# Substitutions in a nanobody modelled against a DUF302 domain protein

The target was a DUF302 domain-containing protein from Actinomycetota, and the sequence used may represent a single domain. The site spanned its N-terminal strand, the loop that follows, and the C-terminal helix and tail, with neighboring loops and strands at the edges. The binder was a 122-residue nanobody (VHH). No experimental measurements were used, so all structures and binding effects are computational predictions.

Target sequence: MEFTIAADLPIPYDEAVTRTRAGLADAGFGVLTEIDIKATLKKKLDVDVAPKIILGACQPSFAHAALQADPRIAVIMPCNVVVSANGEAGSRIEILDPGTMEKFTGAAELGPIAADARARLTDMLDSLVTGAGA

Starting nanobody: QVQLQESGGGLVQAGGSLRLSCAVSGSISSIDFYGWYRQAPGKQREFVASINRKDFTFYRDSVKGRFTISRDNAKNTVYLQMNSLKPEDTAVYYCNAIQARVGYDGRNIHYWGQGTQVTVSS

Predicted starting complex, target first:
């Protein structure tokens, strides 16, 4: 099941995270939650893993429309944006496809606003590839 | 489709310099990044530097300030200037061209050169 949009970038992890945060803001997404997987697992289990962070990104107009269409959608909100260290490729960015919310709910009215959200996130990933600066 | 040929490797004393060159040919209009990777015996291949279409550059922390990636559009050539070389920089260096893919799988298409040996003696 295809539920993400993604890109690999030959960019170090810390820089990819910084650029992803800036790109989300430019695309109209606020980061409401974050989970640093490497730090959390080191703290809780004393294990070392490759760097990975989960950013909970929210575009308010889409979130509001989705909740009005089906309040159960809150179970899969906000849209997670995951940045991972990827040794040979540098970093990988994976984003929940907003179309997933339309697919799970069957709420056809979400189609246009999910497509807009997807376009904004795809453009953000494209800007990381082209190196459009902050 | 894309062919990459490295040159400029060799033996150099610690503290010395080398410049690697990578001649690029073929269908290059879709290439989003050029880069250099290296692999020492018994180690995994590791990122060294990359440069994108707009000449933004990115470096592994251990080479920042010592190495410079650049390119010459007229010659379709990518360079890695390596200064203040250390024995730890000894590796086979690979030129890399990347066609980035944004989408469901998001996996890049990579083109690799054959590699050039760099040996830094103490």
């Amino acid at each position: 099941m295809e539920f993400t949009i993604a890109a690999d970038l030959p960019i170090p992890y810390d820089e990819a995270v910084t650029r992803t945060r800036a790109g989300l803001a430019d695309a109209g997404f606020g980061v409401l939650t974050e989970i640093d997987i490497k730090a959390t697992l080191k703290k809780k289990l004393d294990v070392d893993v490759a760097p990975k962070i989960i950013l909970g990104a929210c575009q308010p107009s889409f979130a509001h429309a989705a909740l009005q269409a089906d309040p159960r959608i809150a179970v899969i909100m906000p849209c997670n944006v995951v940045v991972s260290a990827n040794g040979e490729a540098g970093s990988r960015i994976e984003i929940l496809d907003p179309g997933t919310m339309e697919k799970f709910t069957g709420a056809a009215e979400l189609g246009p606003i999910a497509a807009d959200a997807r376009a904004r996130l795809t453009d953000m990933l494209d800007s990381l590839v082209t190196g459009a600066g902050a | 489709q894309v062919q990459l040929q490295e040159s400029g490797g060799g033996l150099v004393q610690a503290g010395g310099s080398l410049r690697l060159s990578c001649a690029v040919s073929g269908s290059i209009s879709s290439i989003d990044f050029y880069g250099w990777y290296r692999q020492a015996p018994g180690k995994q291949r590791e990122f060294v530097a990359s440069i994108n279409r707009k000449d933004f550059t990115f470096y592994r922390d251990s080479v920042k300030g010592r190495f410079t990636i650049s390119r010459d559009n007229a010659k379709n050539t990518v360079y890695l200037q390596m200064n203040s070389l250390k024995p730890e920089d000894t590796a086979v260096y690979y030129c890399n061209a990347i066609q980035a893919r944004v989408g469901y799988d998001g996996r890049n298409i990579h083109y690799w050169g054959q590699g050039t040996q760099v040996t830094v003696s103490s």

Residues are numbered sequentially along each chain, not by an antibody scheme. In the starting model, the binder's CDR3 ran alongside target strand residues A6 and D8. Binder F33, F47, S50 and I98 surrounded target P10, while binder D32, F33 and A100 met V129 on the target's C-terminal helix. Each variant was made from, and compared with, the best design so far, called the reference.

## 1. R107L

R107L had a strongly unfavorable predicted effect on binding. In CDR3, R107 had formed a salt bridge with target D8 and packed against target R92, despite their like charges. With leucine there, the complex could not be modelled with confidence. A branched hydrocarbon probably suited this charged patch poorly, since it could neither pair with the aspartate nor interact well with water. The starting design remained the reference.

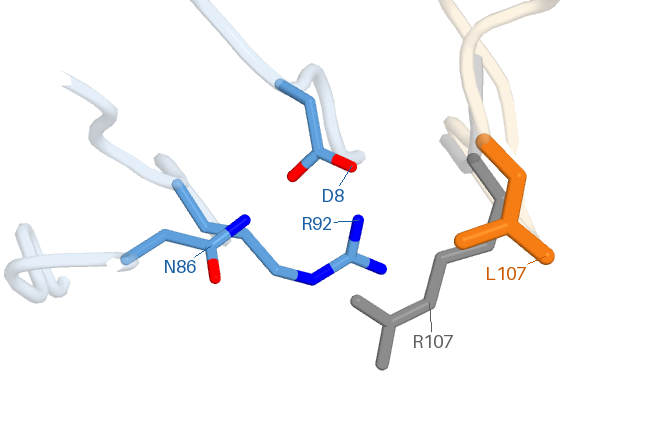
R107L near target D8, N86 and R92, with the old side chain in gray, the new one in orange and target residues in blue. Only one of the repeated predictions is pictured each time, with dashes for its possible hydrogen bonds; the description keeps to bonds found in a majority of the models.

## 2. K54R+G106A

With K54R+G106A applied, binding was predicted to be enhanced. In CDR2, K54 had only grazed target T130 and A132, whereas arginine hydrogen-bonded to the backbone of target G131 and A132 and packed on A132. Its broad guanidinium group may suit the exposed carbonyls beyond the end of a helix. In CDR3, A106 kept the glycine's backbone hydrogen bond to target R92 but lost the one to target D8.

Nearby, binder D105 traded its bond to target R92 for bonds to target T4. Binder F33 lost contact with target L9, and binder N52 lost its bond to target T130. Neither substitution could be credited separately, and both were carried into the new reference.

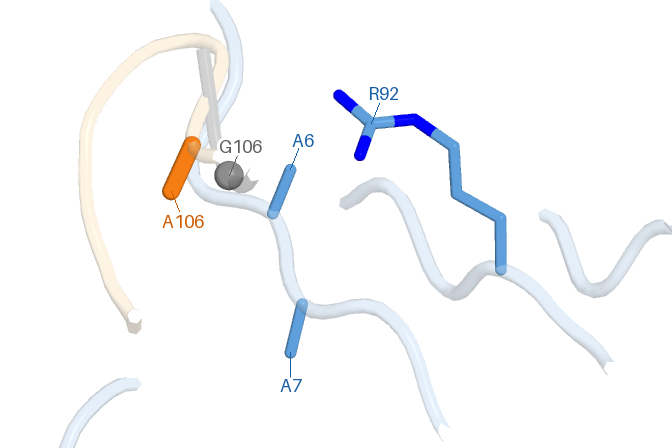
G106A with target A6, A7 and R92.

## 3. D32N+R54I

For D32N+R54I, modelled binding deteriorated sharply relative to the reference. CDR1 position 32 made only marginal contact near target V129 with either side chain. I54 packed on target G131 but could not reproduce the arginine's hydrogen bonds to the tail. Binder F47 and S50 also stopped packing on the target loop around P10. The loss of a polar side chain at 54 was a plausible cause, though removing the charge at 32 may have contributed. Neither substitution was kept.

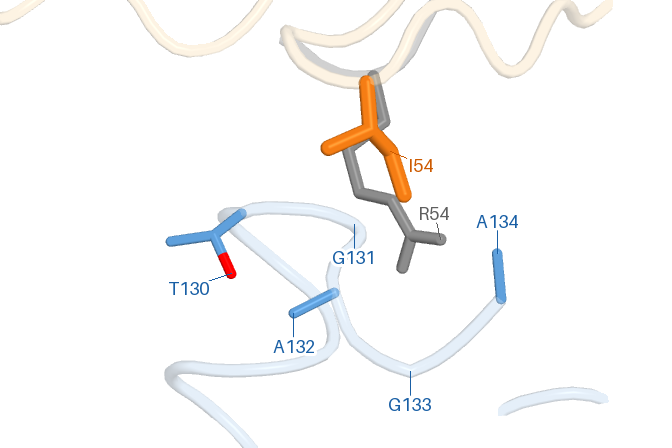
R54I beside the target segment from T130 to A134.

## 4. S50G+R54L

In the case of S50G+R54L, affinity was expected to fall steeply. S50, in CDR2, had packed on target P10 and hydrogen-bonded to its backbone, while R54 had bonded to the target's tail. Glycine and leucine removed both sets of side-chain donors, which may explain why no reliable binding arrangement emerged. The reference was retained.

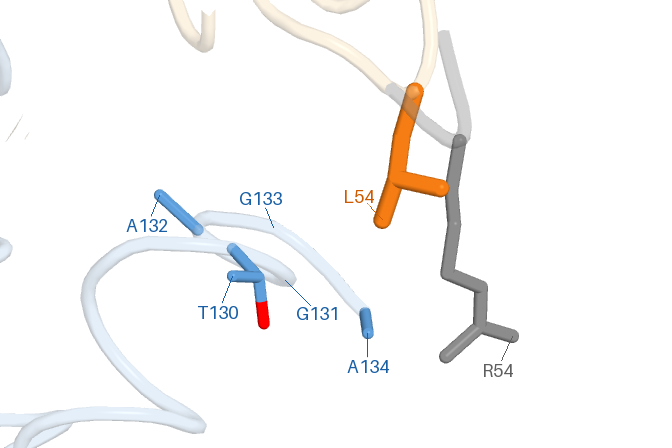
R54L with target T130, G131, A132, G133 and A134.

## 5. F33L+N108D

F33L+N108D was computed to be highly unfavorable for binding. F33, in CDR1, had bridged target P10 and V129, and N108, in CDR3, had packed on target D8 and hydrogen-bonded with it. The variant gave no trustworthy pose. Leucine may have been too small to bridge loop and helix, and aspartate would have replaced a hydrogen-bond donor with a negative charge beside the acidic D8. Either could account for the result, and both were discarded.

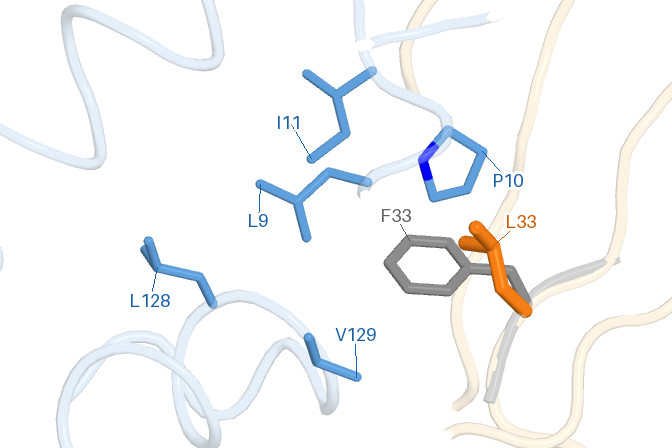
F33L, with the variant laid onto the earlier design's pose, near target L9, P10, I11, L128 and V129.

## 6. F58Y+D105G

With F58Y+D105G in place, predicted binding was reduced. In CDR2, F58 had packed on target I11, E15 and R19. Tyrosine kept these contacts, reached target P12 and added a hydrogen bond to R19. In CDR3, G105 preserved the backbone pairing with target T4 but lost the aspartate's side-chain bond to it. These modest changes did not clearly explain the decline, and the reference stayed as it was.

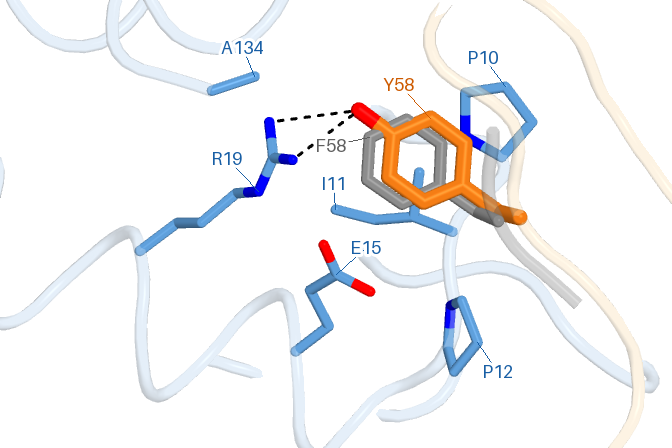
F58Y among target P10, I11, P12, E15, R19 and A134.

## 7. S50T+Y104A

Relative to the reference, S50T+Y104A brought a large deterioration in computed binding. Y104, in CDR3, had packed on target E2 and D97 and hydrogen-bonded to target D97 and R118. Alanine retained only the E2 contact. T50 still bonded to the backbone of target P10 but no longer packed on it. Framework residue F47 came away from target P10 and P12, and binder D105 lost its backbone pairing with target T4. Removing the tyrosine may have loosened CDR3, while threonine's extra methyl may have crowded the proline. The pair was dropped.

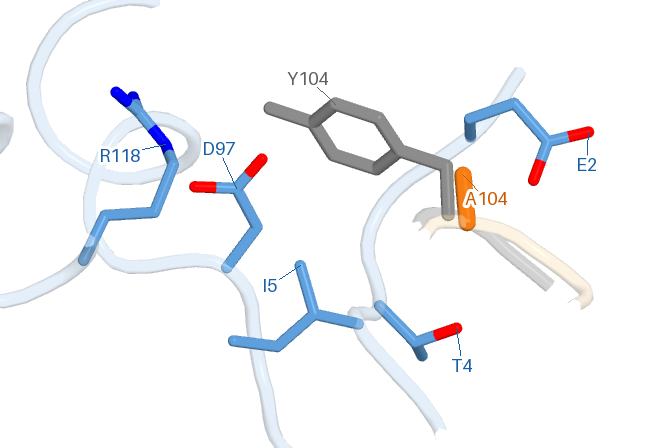
Y104A with target E2, T4, I5, D97 and R118.

## 8. F58Y

With F58Y alone, affinity was expected to decrease greatly. Y58 again hydrogen-bonded to target R19, but of the phenylalanine's packing partners it kept only target I11. Binder F47 lost target P10 and P12, and binder S50 lost its bond to P10. Accommodating the hydroxyl may have shifted this face of the nanobody at a cost the new bond did not repay. The decline was larger than in variant 6, suggesting that D105G had softened it there. F58 was retained.

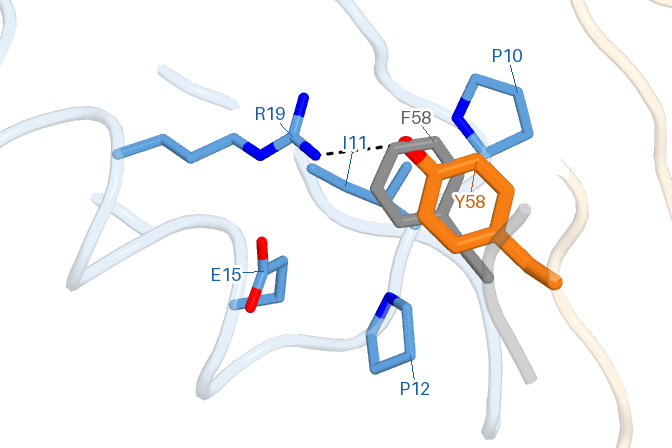
F58Y beside target P10, I11, P12, E15 and R19.

## 9. S50Y+A100M

The predicted effect of S50Y+A100M on binding was severely unfavorable. Y50 packed on target P10 without the serine's hydrogen bond. In CDR3, M100 extended the alanine's contact with target V129 to L9 and P10. Meanwhile, binder F33 left V129 for target A132, binder N52 bonded to the A132 backbone, and binder F47 lost both target prolines. The larger side chains appeared to displace their neighbors in an already filled region. Neither was carried forward.

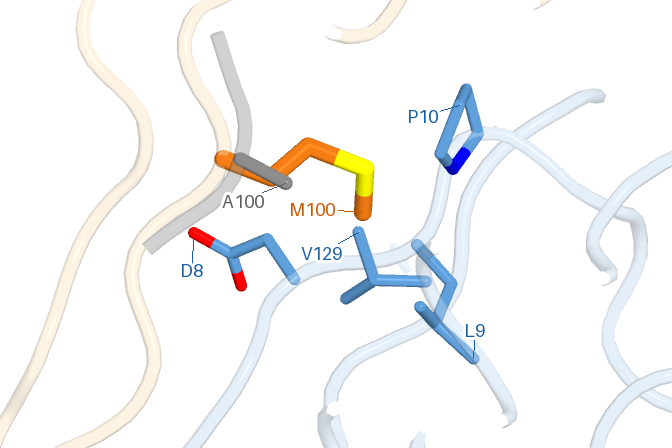
A100M near target D8, L9, P10 and V129.

## 10. F56L+D105G

With F56L+D105G applied, modelled binding was enhanced. In CDR2, F56 had only brushed target R19 in the reference, whereas leucine packed on target G131. G105 gave up the aspartate's hydrogen bonds to target T4 and made only faint contact with E2 and T4. Binder Y104 gained packing on target I5, and binder F33 regained target L9, although the salt bridge from binder R107 to target D8 disappeared.

Glycine may have let CDR3 settle against the strand while removing a negative charge near target E2. That would agree with variants 6 and 8, but the share due to L56 remained unknown. Both substitutions entered the new reference.

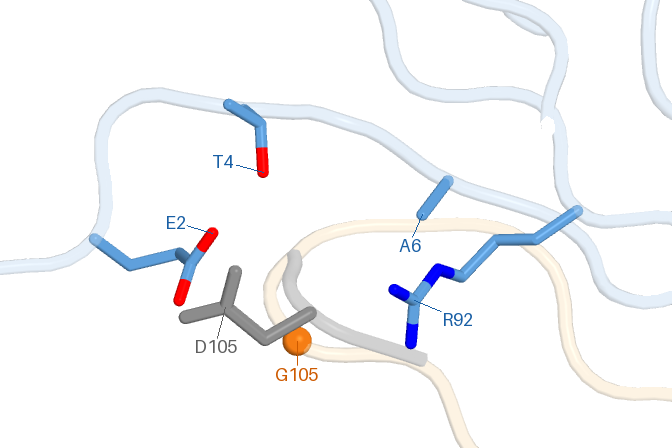
D105G with target E2, T4, A6 and R92.

## 11. V102I

For V102I, predicted binding persisted about unchanged. In CDR3, V102 had packed on L125 and D126 of the target's helix. Isoleucine kept both and reached target V129, and binder G105 gained a backbone hydrogen bond to target E2. The position apparently had room for the extra carbon but gained little from it. The reference kept its valine.

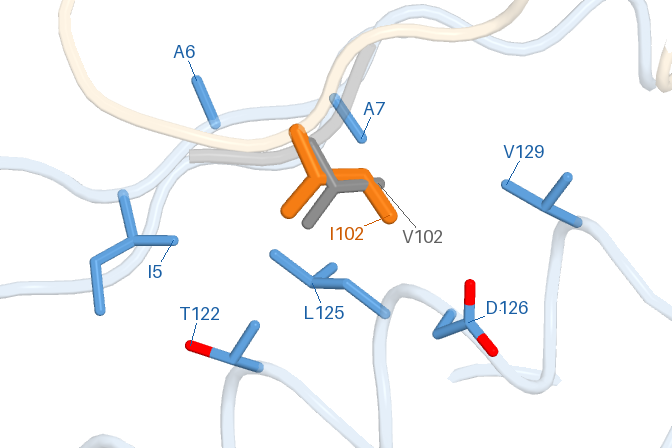
V102I between target I5, A6 and A7 and target T122, L125, D126 and V129.

## 12. L56Q

On substitution of L56Q, affinity was expected to increase. Glutamine preserved the leucine's packing on target G131 and added a hydrogen bond to its backbone. Binder R54 also came to pack on G131, and binder R107 recovered its salt bridge with target D8. Because glycine leaves its backbone accessible, a neutral amide probably suited this spot better than a purely nonpolar side chain. The variant became the reference.

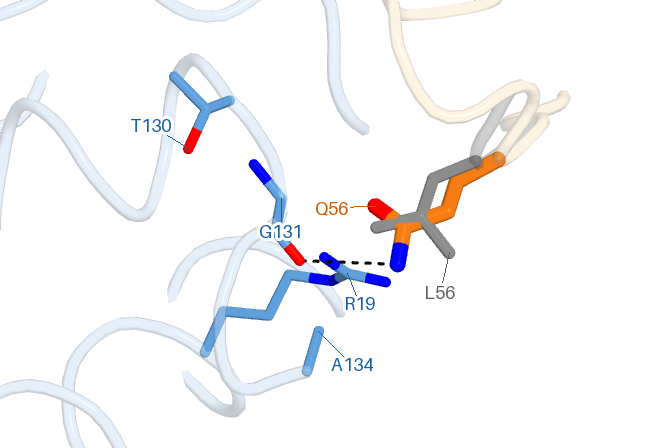
L56Q with target R19, T130, G131 and A134.

## 13. S50Q+Q56R

S50Q+Q56R was predicted to be strongly unfavorable for binding. Q50 packed on target P10 but lacked the serine's hydrogen bond. R56 exchanged the glutamine's contacts with target G131 for packing on A134, and lay close to the like-charged target R19.

The binder framework gained a salt bridge from R60 to target E88 and packing from F47 to target A89, but its Y37 lost a hydrogen bond to E88. Binder D32 and F33 lost target V129 and L9, respectively. Crowding at 50 and repulsion at 56 were both plausible causes, and neither substitution was kept.

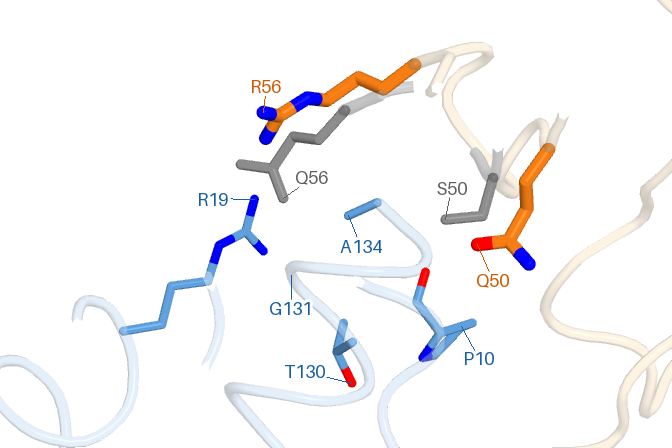
Q56R and S50Q with target P10, R19, T130, G131 and A134.

## 14. R54F+A106Q

With R54F+A106Q applied, computed binding was greatly reduced. In this reference, R54 packed on target G131 and A132 without its earlier hydrogen bonds. Phenylalanine extended that packing to target T130, but binder Q56 lost its bond to G131, and binder D32 and F33 again lost target V129 and L9. Q106 made the same backbone bond to target R92 as alanine, with no added contact. The rigid ring may have disturbed the fit of the tail, though a cost from Q106 could not be excluded. The reference was unchanged.

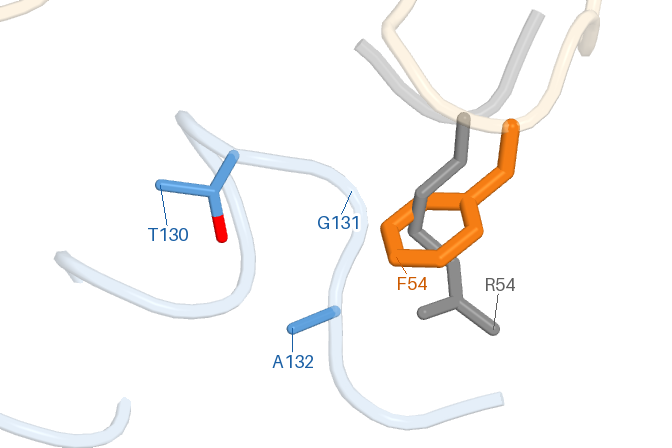
R54F against target T130, G131 and A132.

## 15. R54Y+R107Q

For R54Y+R107Q, predicted binding deteriorated markedly against the reference. Like phenylalanine, Y54 added packing on target T130, while binder Q56 lost its bond to target G131 and binder D32 lost target V129. Q107 held no stable contact in place of the arginine's interactions with target D8 and R92, and binder N108 stopped packing on D8. Together with variant 1, this suggested that position 107 benefited from arginine's reach and charge, although variant 10 had improved without the salt bridge itself. Both arginines were retained.

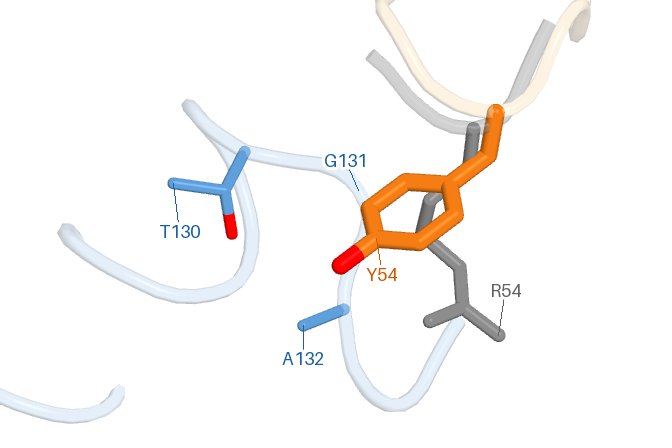
R54Y beside target T130, G131 and A132.

## 16. F33N+A100T

In the case of F33N+A100T, affinity was expected to drop sharply. Binder F33 had packed on target L9, P10 and V129, with binder A100 also against V129. No dependable pose was obtained for the variant. Both substitutions brought polar groups to a nonpolar patch, probably with little to compensate for burying them, and asparagine also removed the bridging ring. The reference stood.

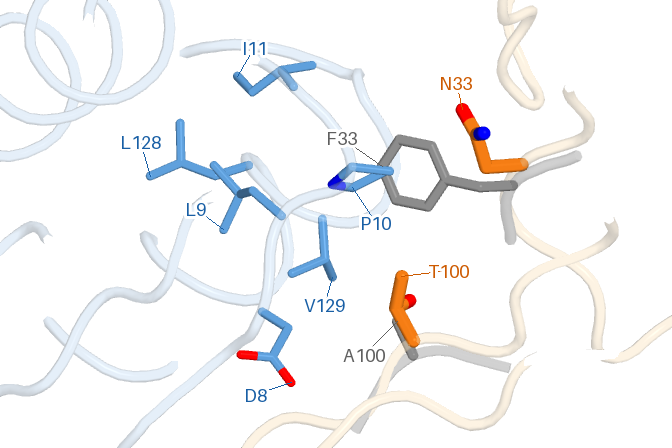
F33N and A100T with target D8, L9, P10, I11, L128 and V129.

## The best design and what the target favored

Variant 12 was the best overall, carrying K54R+F56Q+D105G+G106A relative to the start. Its predicted binding was far better than the starting nanobody's, and its interface was modelled with confidence.

Final nanobody: QVQLQESGGGLVQAGGSLRLSCAVSGSISSIDFYGWYRQAPGKQREFVASINRRDQTFYRDSVKGRFTISRDNAKNTVYLQMNSLKPEDTAVYYCNAIQARVGYGARNIHYWGQGTQVTVSS

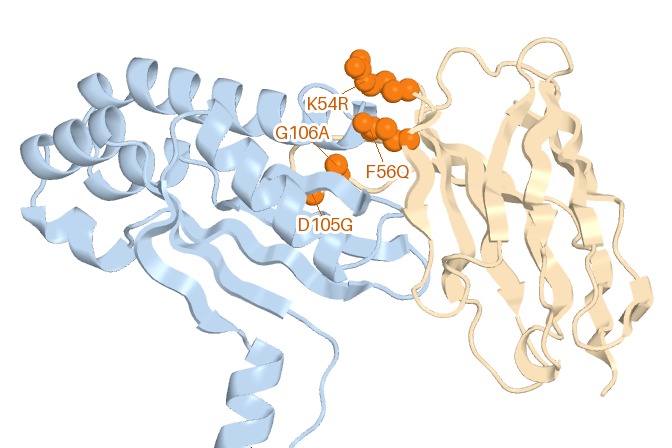
The whole final complex, with the target in pale blue, the binder in pale orange and side chains that differ from the start as orange spheres.

The predictions favored a close nonpolar fit around target L9, P10, P12 and V129, supplied by binder F33, F47, I98 and A100, with a small serine at 50 bonding to the P10 backbone. Beside this patch, position 58 preferred phenylalanine to tyrosine, and position 102 accepted valine or isoleucine against the target's helix.

Along the target's N-terminal strand, the models favored backbone pairing through binder G103 and G105, with a small residue at 106. Binder Y104 reached target D97 and R118, while binder R107 and N108 complemented target D8. At the target's tail, flexible polar side chains fared best: arginine at 54 and glutamine at 56.

The predictions argued against leucine or glutamine at 107 and an added hydroxyl at 58. On the less direct evidence of paired substitutions, they also disfavored removing the rings at 33 or 104, replacing S50, enlarging A100, and placing hydrophobic or aromatic residues at 54, a positive charge at 56 or a negative charge at 108. New contacts were generally not predicted to help when they displaced existing ones around target P10 and G131.